# Tuning a nanobody against a MORN repeat protein

The target, a MORN repeat variant from Pontivivens: MRALILAGLVALPAAAQEGKDIPREEWMERVLGNSIHYSIDGNYIGREFWLPDGRSVRYQTPDGFCQDGRWTEFEGTYCFAWPGSIVCARHVEEADGTLSFPPVDSGGQPLDEAVQQGEIVEGGFTCEPGLTS

The starting nanobody (VHH): QVQLVESGGGLVQAGGSLRLSCAASGSTSSIFSMGWYRQAPGKQRDFLAVINNEGETKYADSVKGRFTISRDNAKNTAYLQMNSLKVEDTAVYYCAALVFRSFWRYYWGQGTQVTVSS

Co-folded model of the target and the binder:
């Protein structure tokens, strides 16, 4: 009887069925000065350089154009200010070690949108101007 | 929720020209760039040209000087002017739109056949 009661109390669900949010300090240590290569269902959708200044990001689309943005974080929600847009996501490490980026609103509530995957790649990148302009 | 329809493909003799069009509809205000790709049978889809909403362009080396991409923002339409066509340009030509809403996403057209005869 006491073992069942303790098992019942200990059976409060952990978030074991979900990946774990990466703490901000760990995320910064892994990503600053490096790039994230993003994909959805194995399809490359671009890369993002996290500048060493700790506030700027640069996104390069698969077609090679770049946009500069700024990021903020509050309680595990990372929001990115791009020209004409603000988007937010969480940074999750799944049980198999893969990185995922569930989209959320600015208050951290889940959005019903595709979840991106990513890989941290050492180093940044530069953006070259177009040849015809 | 962006739909793309290519047109202007067909049969042309080597050395000739074609102009492809890609009309976008739906949530077109979110389009960041429009581009052209091609795929020959048994080969991977190859990048050709891209133009962003500020008019900046990029080209694959294989088509520089022969192909020109342009855009009419009022019509939400991208164009690919193809000059000095070669038999090896024979492929299905695809339009793509890169859209930014919550994240970056490509939308693709159904493709248009271009056949260059010698």
């Amino acid at each position: 009887m006491r073992a069942l009661i303790l098992a019942g109390l200990v059976a409060l669900p952990a978030a074991a069925q979900e990946g774990k949010d990466i703490p901000r300090e760990e995320w910064m240590e892994r990503v600053l000065g490096n790039s994230i290569h993003y994909s959805i269902d194995g399809n490359y959708i671009g890369r993002e350089f996290w500048l060493p200044d700790g506030r700027s990001v640069r996104y390069q689309t698969p077609d090679g154009f770049c946009q500069d943005g700024r990021w903020t974080e509050f309680e595990g929600t990372y929001c990115f200010a791009w020209p004409g847009s603000i988007v937010c996501a969480r940074h999750v490490e799944e049980a198999d070690g893969t990185l995922s980026f569930p989209p959320v609103d600015s208050g951290g509530q889940p959005l019903d949108e595709a979840v991106q995957q990513g890989e941290i790649v050492e180093g940044g990148f530069t953006c070259e101007p177009g040849l015809t302009s | 929720q962006v739909q793309l329809v290519e047109s202007g493909g067909g049969l042309v003799q080597a050395g000739g020209s074609l102009r492809l069009s890609c009309a976008a509809s739906g949530s077109t205000s979110s389009i960041f760039s429009m581009g052209w790709y091609r795929q020959a049978p048994g080969k991977q889809r190859d990048f050709l040209a891209v133009i962003n909403n500020e008019g900046e362009t990029k080209y694959a080396d294989s088509v520089k000087g022969r192909f020109t991409i342009s855009r009419d923002n009022a019509k939400n339409t991208a164009y690919l002017q193809m000059n000095s066509l070669k038999v090896e340009d024979t492929a299905v030509y695809y339009c793509a739109a890169l859209v930014f809403r919550s994240f970056w996403r490509y939308y693709w057209g159904q493709g248009t056949q271009v056949t260059v005869s010698s």

The site combines target strands carrying Y59, T61, F65 and Q67 with loops carrying P62, D63 and E113. The nanobody meets it with all three binding loops, CDR1, CDR2 and CDR3. Residues are numbered sequentially along each chain, not by an antibody scheme.

All structures and changes in binding here come from prediction, not experiment. Each step makes one edit to the current lead, the best design so far.

## CDR3 across the site

What does L98→F do at the base of CDR3? Predicted binding is reduced. The binder's leucine rests against the target's T61, whereas the phenylalanine variant cannot be placed with confidence. A rigid ring may be too bulky for this spot.

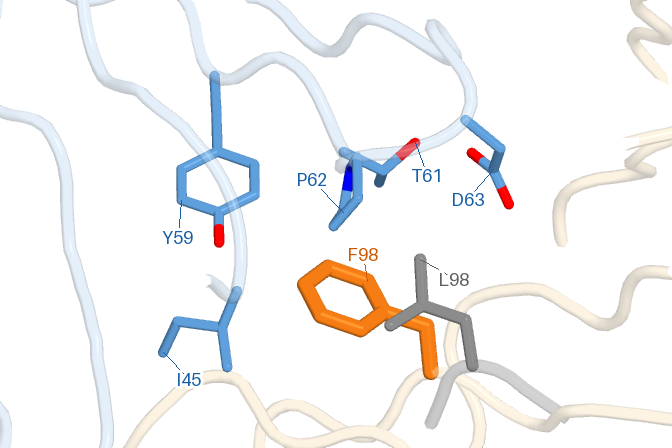
L98→F near the target's T61, P62 and D63, with the old side chain gray, the new one orange and target residues blue. Dashes in these pictures mark polar contacts in a single prediction; the text counts only contacts that most of the models share.

How does S102→D fare at the tip of CDR3? It is computed to be unfavorable. The serine hydrogen-bonds to the target's E113, and no reliable pose emerges with aspartate. Repulsion between two acids could contribute, though this edit cannot separate charge from shape or the loss of the hydroxyl.

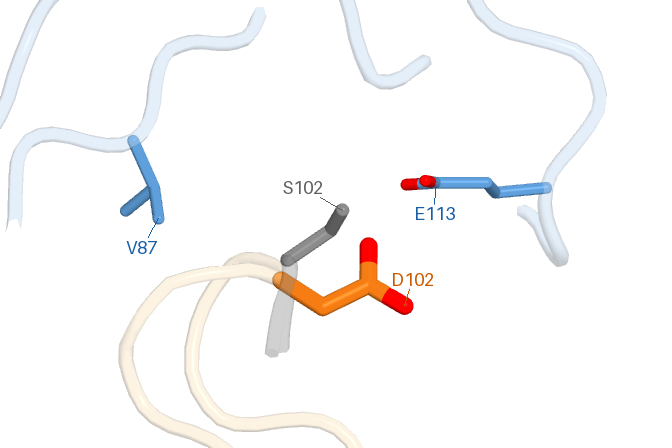
S102→D with the target's V87 and E113.

What follows from W104→F, a smaller aromatic in CDR3? Predicted binding is essentially unchanged, and the current lead keeps its tryptophan. That residue lies against the target's Y59, T61 and Q67, while phenylalanine meets I45, T61 and P62 in a shifted pose. Elsewhere, the binder's F47 gains the target's P129, and the binder's V50 loses the target's D63. Such gains and losses may roughly cancel.

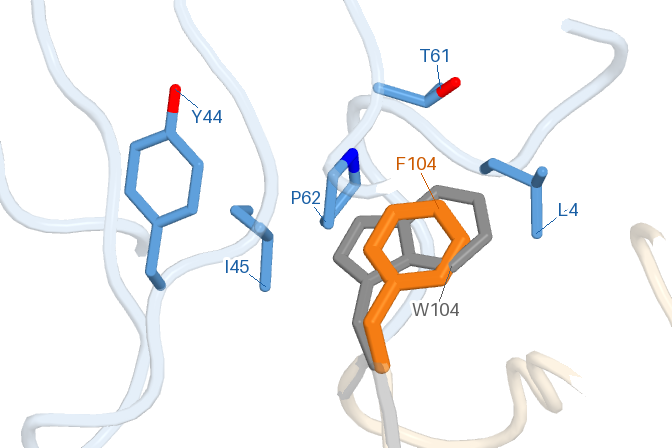
W104→F with the target's I45, T61 and P62, the old binder laid onto the new pose.

And R101→N, in the same loop? This edit is predicted to destabilize the complex. The arginine only grazes the target's V87, yet the asparagine variant has no dependable pose. So faint a contact does not explain the result, although the lost positive charge might matter near an acidic target loop.

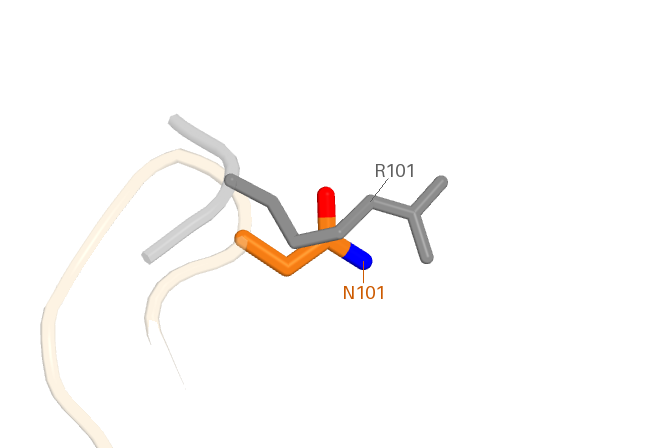
R101→N, with no target residue close enough to be drawn.

What about L98→I, which keeps the side chain's size? Predicted binding is reduced. Leucine's contact with the target's T61 gives way to an uncertain placement of the binder. Isoleucine branches closer to the backbone, so together with the phenylalanine result, this suggests that position 98 needs leucine's shape as well as its hydrophobicity.

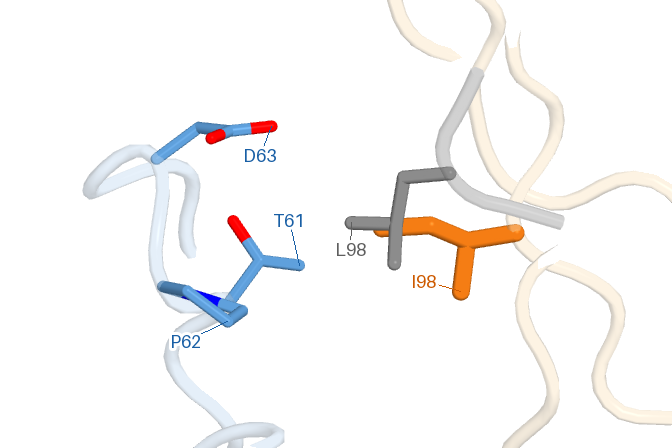
L98→I with the target's T61, P62 and D63.

## CDR1 and the turn around D63

How does the complex respond to F32→M? The edit is computed to be unfavorable. The binder's phenylalanine sits against the target's T61 and F65, and with methionine the model settles on no convincing arrangement. A flexible chain probably cannot replace a flat ring beside another aromatic.

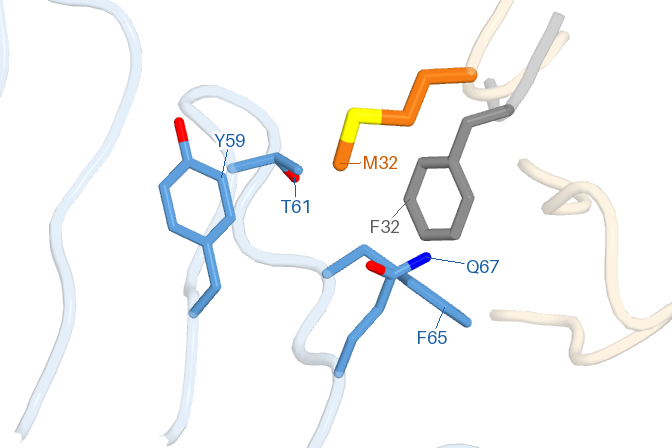
F32→M with the target's Y59, T61, F65 and Q67.

What happens next door with S33→Y? It is predicted to destabilize the complex. The serine hydrogen-bonds to the target's D63, while the tyrosine variant's position is unresolved. Tyrosine also has a hydroxyl, but holds it much farther out, on a ring that may crowd the turn.

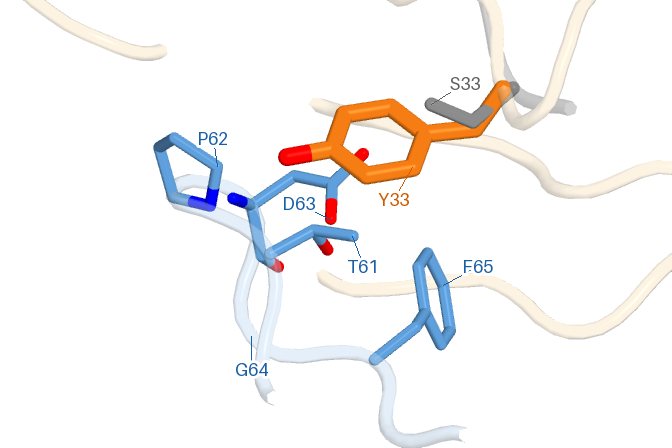
S33→Y with the target's T61 through F65, the variant laid onto the earlier design's pose.

## The edges near E113 and the target's tail

Where does S102→N, an uncharged replacement in CDR3, leave the design? Predicted binding is reduced, so the starting sequence remains the current lead. Asparagine could in principle take over serine's hydrogen bond to the target's E113, but no trustworthy pose appears. Charge alone is therefore unlikely to explain the aspartate result, and the shape these two residues share may fit poorly.

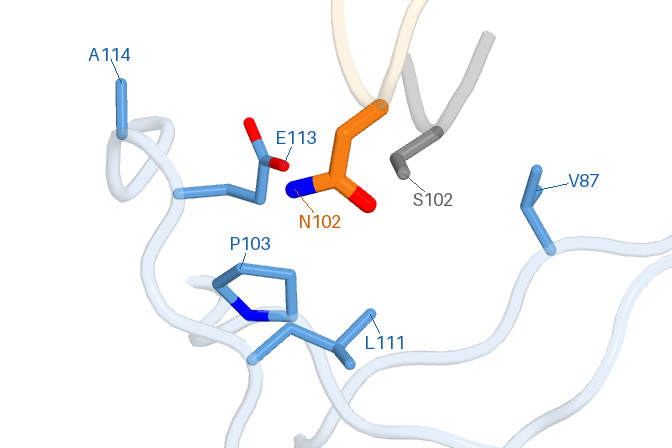
S102→N with the target's V87, L111, E113 and A114.

What comes of T57→M in CDR2? It is predicted to stabilize the complex and joins the current lead. Threonine only brushes the target's F65 and its C-terminal tail, G130 to S133. Methionine lies along L131, T132 and S133, and its backbone hydrogen-bonds to the backbone of L131. The longer nonpolar side chain plausibly holds the tail where the backbones can pair, outweighing a lost contact between the binder's F32 and the target's T61.

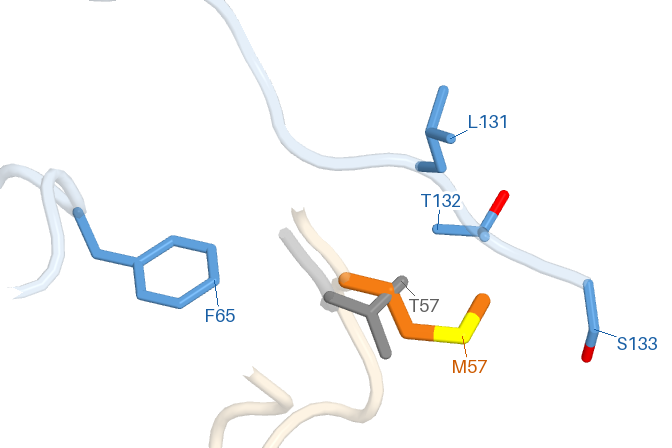
T57→M with the target's F65, L131, T132 and S133.

With M57 in place, what does S102→Y do? Predicted binding is improved, and the tyrosine is carried forward. In the current lead, serine simply rests against the target's E113, while tyrosine covers both E113 and L111. The binder's F32 also regains the target's T61, and the binder's F103 gains Q116. The ring seems to reach a hydrophobic surface that the shorter residues miss.

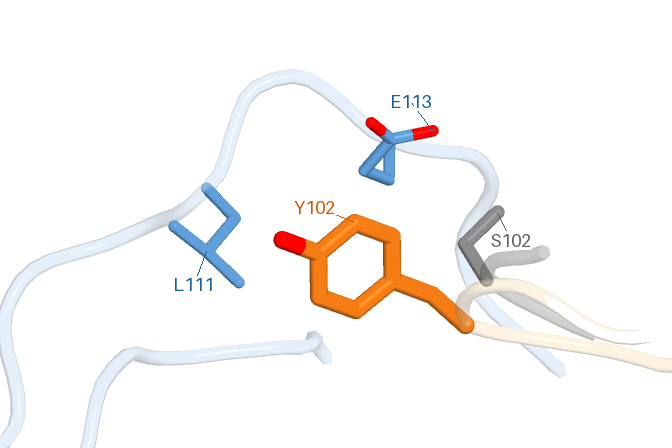
S102→Y with the target's L111 and E113.

What is the effect of R105→E, a charge reversal in CDR3? It is computed to be favorable, so the current lead now carries M57, Y102 and E105. Neither arginine nor glutamate makes a lasting contact with the target, so contacts do not explain the gain. An effect on the loop's own conformation is one possibility.

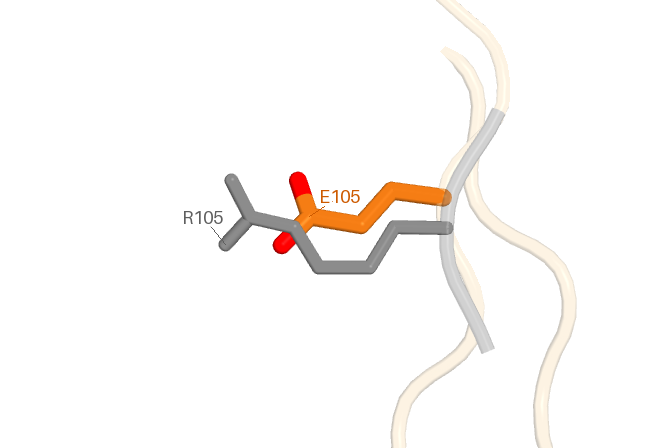
R105→E, with no target residue close enough to be drawn.

How does Y102→N play out in this background? Predicted binding is sharply reduced. The ring that covered the target's L111 and E113 is gone, and the binder can no longer be placed reliably. This agrees with the earlier asparagine result and supports the inference that tyrosine's broad surface matters here.

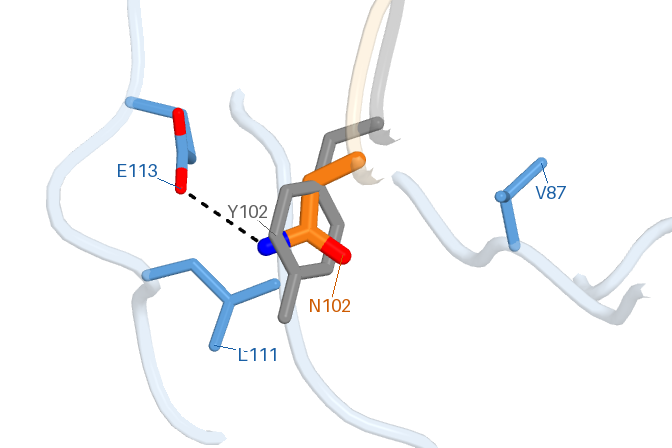
Y102→N with the target's V87, L111 and E113.

## Around P62 and along CDR2

What does L98→I do in the current lead? It is computed to be strongly unfavorable. Leucine now nestles against the target's T61 and P62, whereas isoleucine only skims these and D63. The binder's F100 gains the target's S85, but the binder's E105 comes close to the like-charged E113 of the target. Looser packing and repulsion may both contribute, again pointing to leucine's shape.

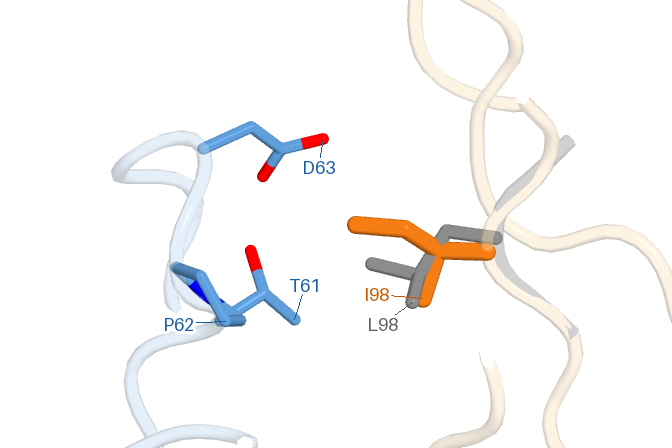
L98→I with the target's T61, P62 and D63.

What about G55→R in CDR2? Predicted binding is about the same, and glycine stays. Either residue makes only glancing contact with the target's L131 and T132, and the binder's E56 loses a hydrogen bond to the backbone of the target's G130. The position appears to have room for a long side chain but little use for this one.

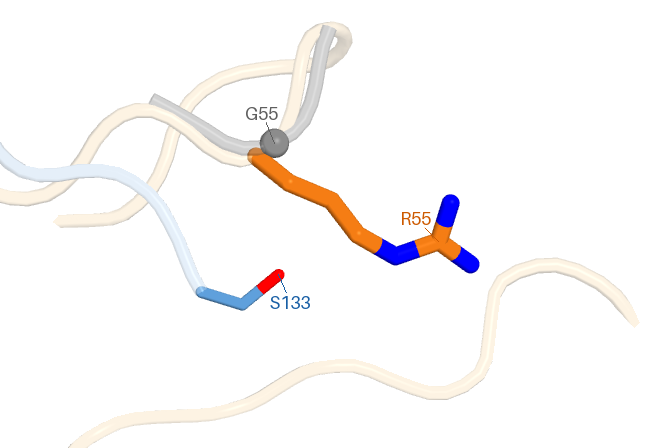
G55→R with the target's S133.

How does Y106→L fare at the far end of CDR3? It is predicted to destabilize the complex greatly and is not kept. The tyrosine lies against the target's P62, and leucine yields no credible pose. Aromatic faces pack well on proline rings, an interaction that leucine probably cannot reproduce.

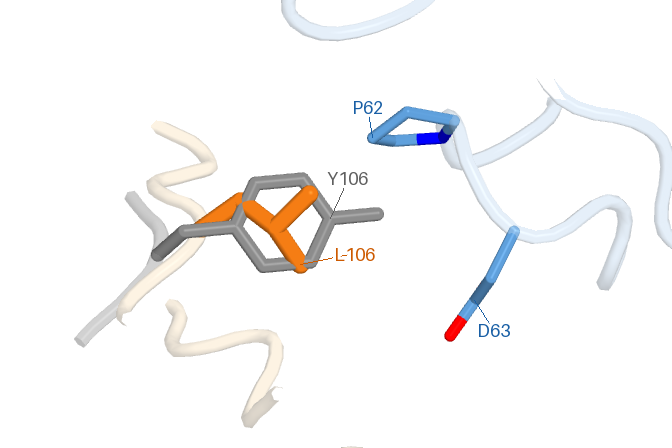
Y106→L with the target's P62 and D63.

## What the target asks of a binder

The best design overall carries T57→M + S102→Y + R105→E: QVQLVESGGGLVQAGGSLRLSCAASGSTSSIFSMGWYRQAPGKQRDFLAVINNEGEMKYADSVKGRFTISRDNAKNTAYLQMNSLKVEDTAVYYCAALVFRYFWEYYWGQGTQVTVSS

Its predicted binding is greatly improved over the start, though the modelled interface is only moderately certain.

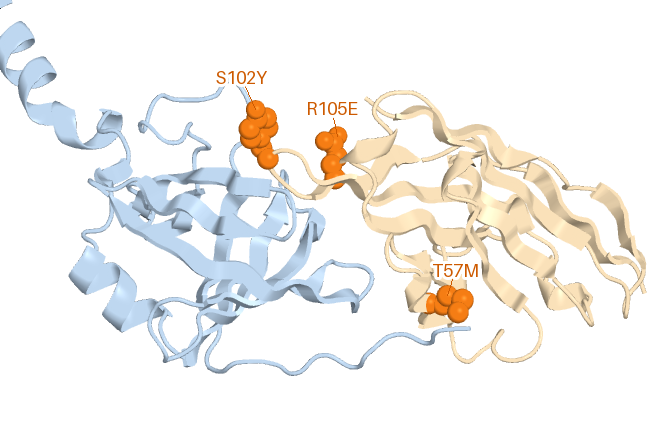
The final complex, with the target pale blue, the binder pale orange and the side chains that differ from the start as orange spheres.

At the center, the predictions favor close packing around the target's T61 through F65. The binder's F32 supplies a ring against F65, its small S33 hydrogen-bonds to D63, its L98 fits against T61 and P62, and its aromatic Y106 covers P62. Position 104 accepts tryptophan or phenylalanine, though the pose differs.

At the edges, they favor longer side chains with nonpolar surface: methionine at binder position 57 along the target's tail, and tyrosine at 102 over the target's L111 and E113. Arginine is preferred to asparagine at 101, and forms a salt bridge with E113 in the final model. Glutamate is preferred to arginine at 105, for reasons that remain unclear.

The predictions argue against phenylalanine or isoleucine at 98, tyrosine at 33, aspartate or asparagine at 102, and trading the rings at 32 and 106 for methionine and leucine. Near the center, even a chemically similar replacement can reduce predicted binding.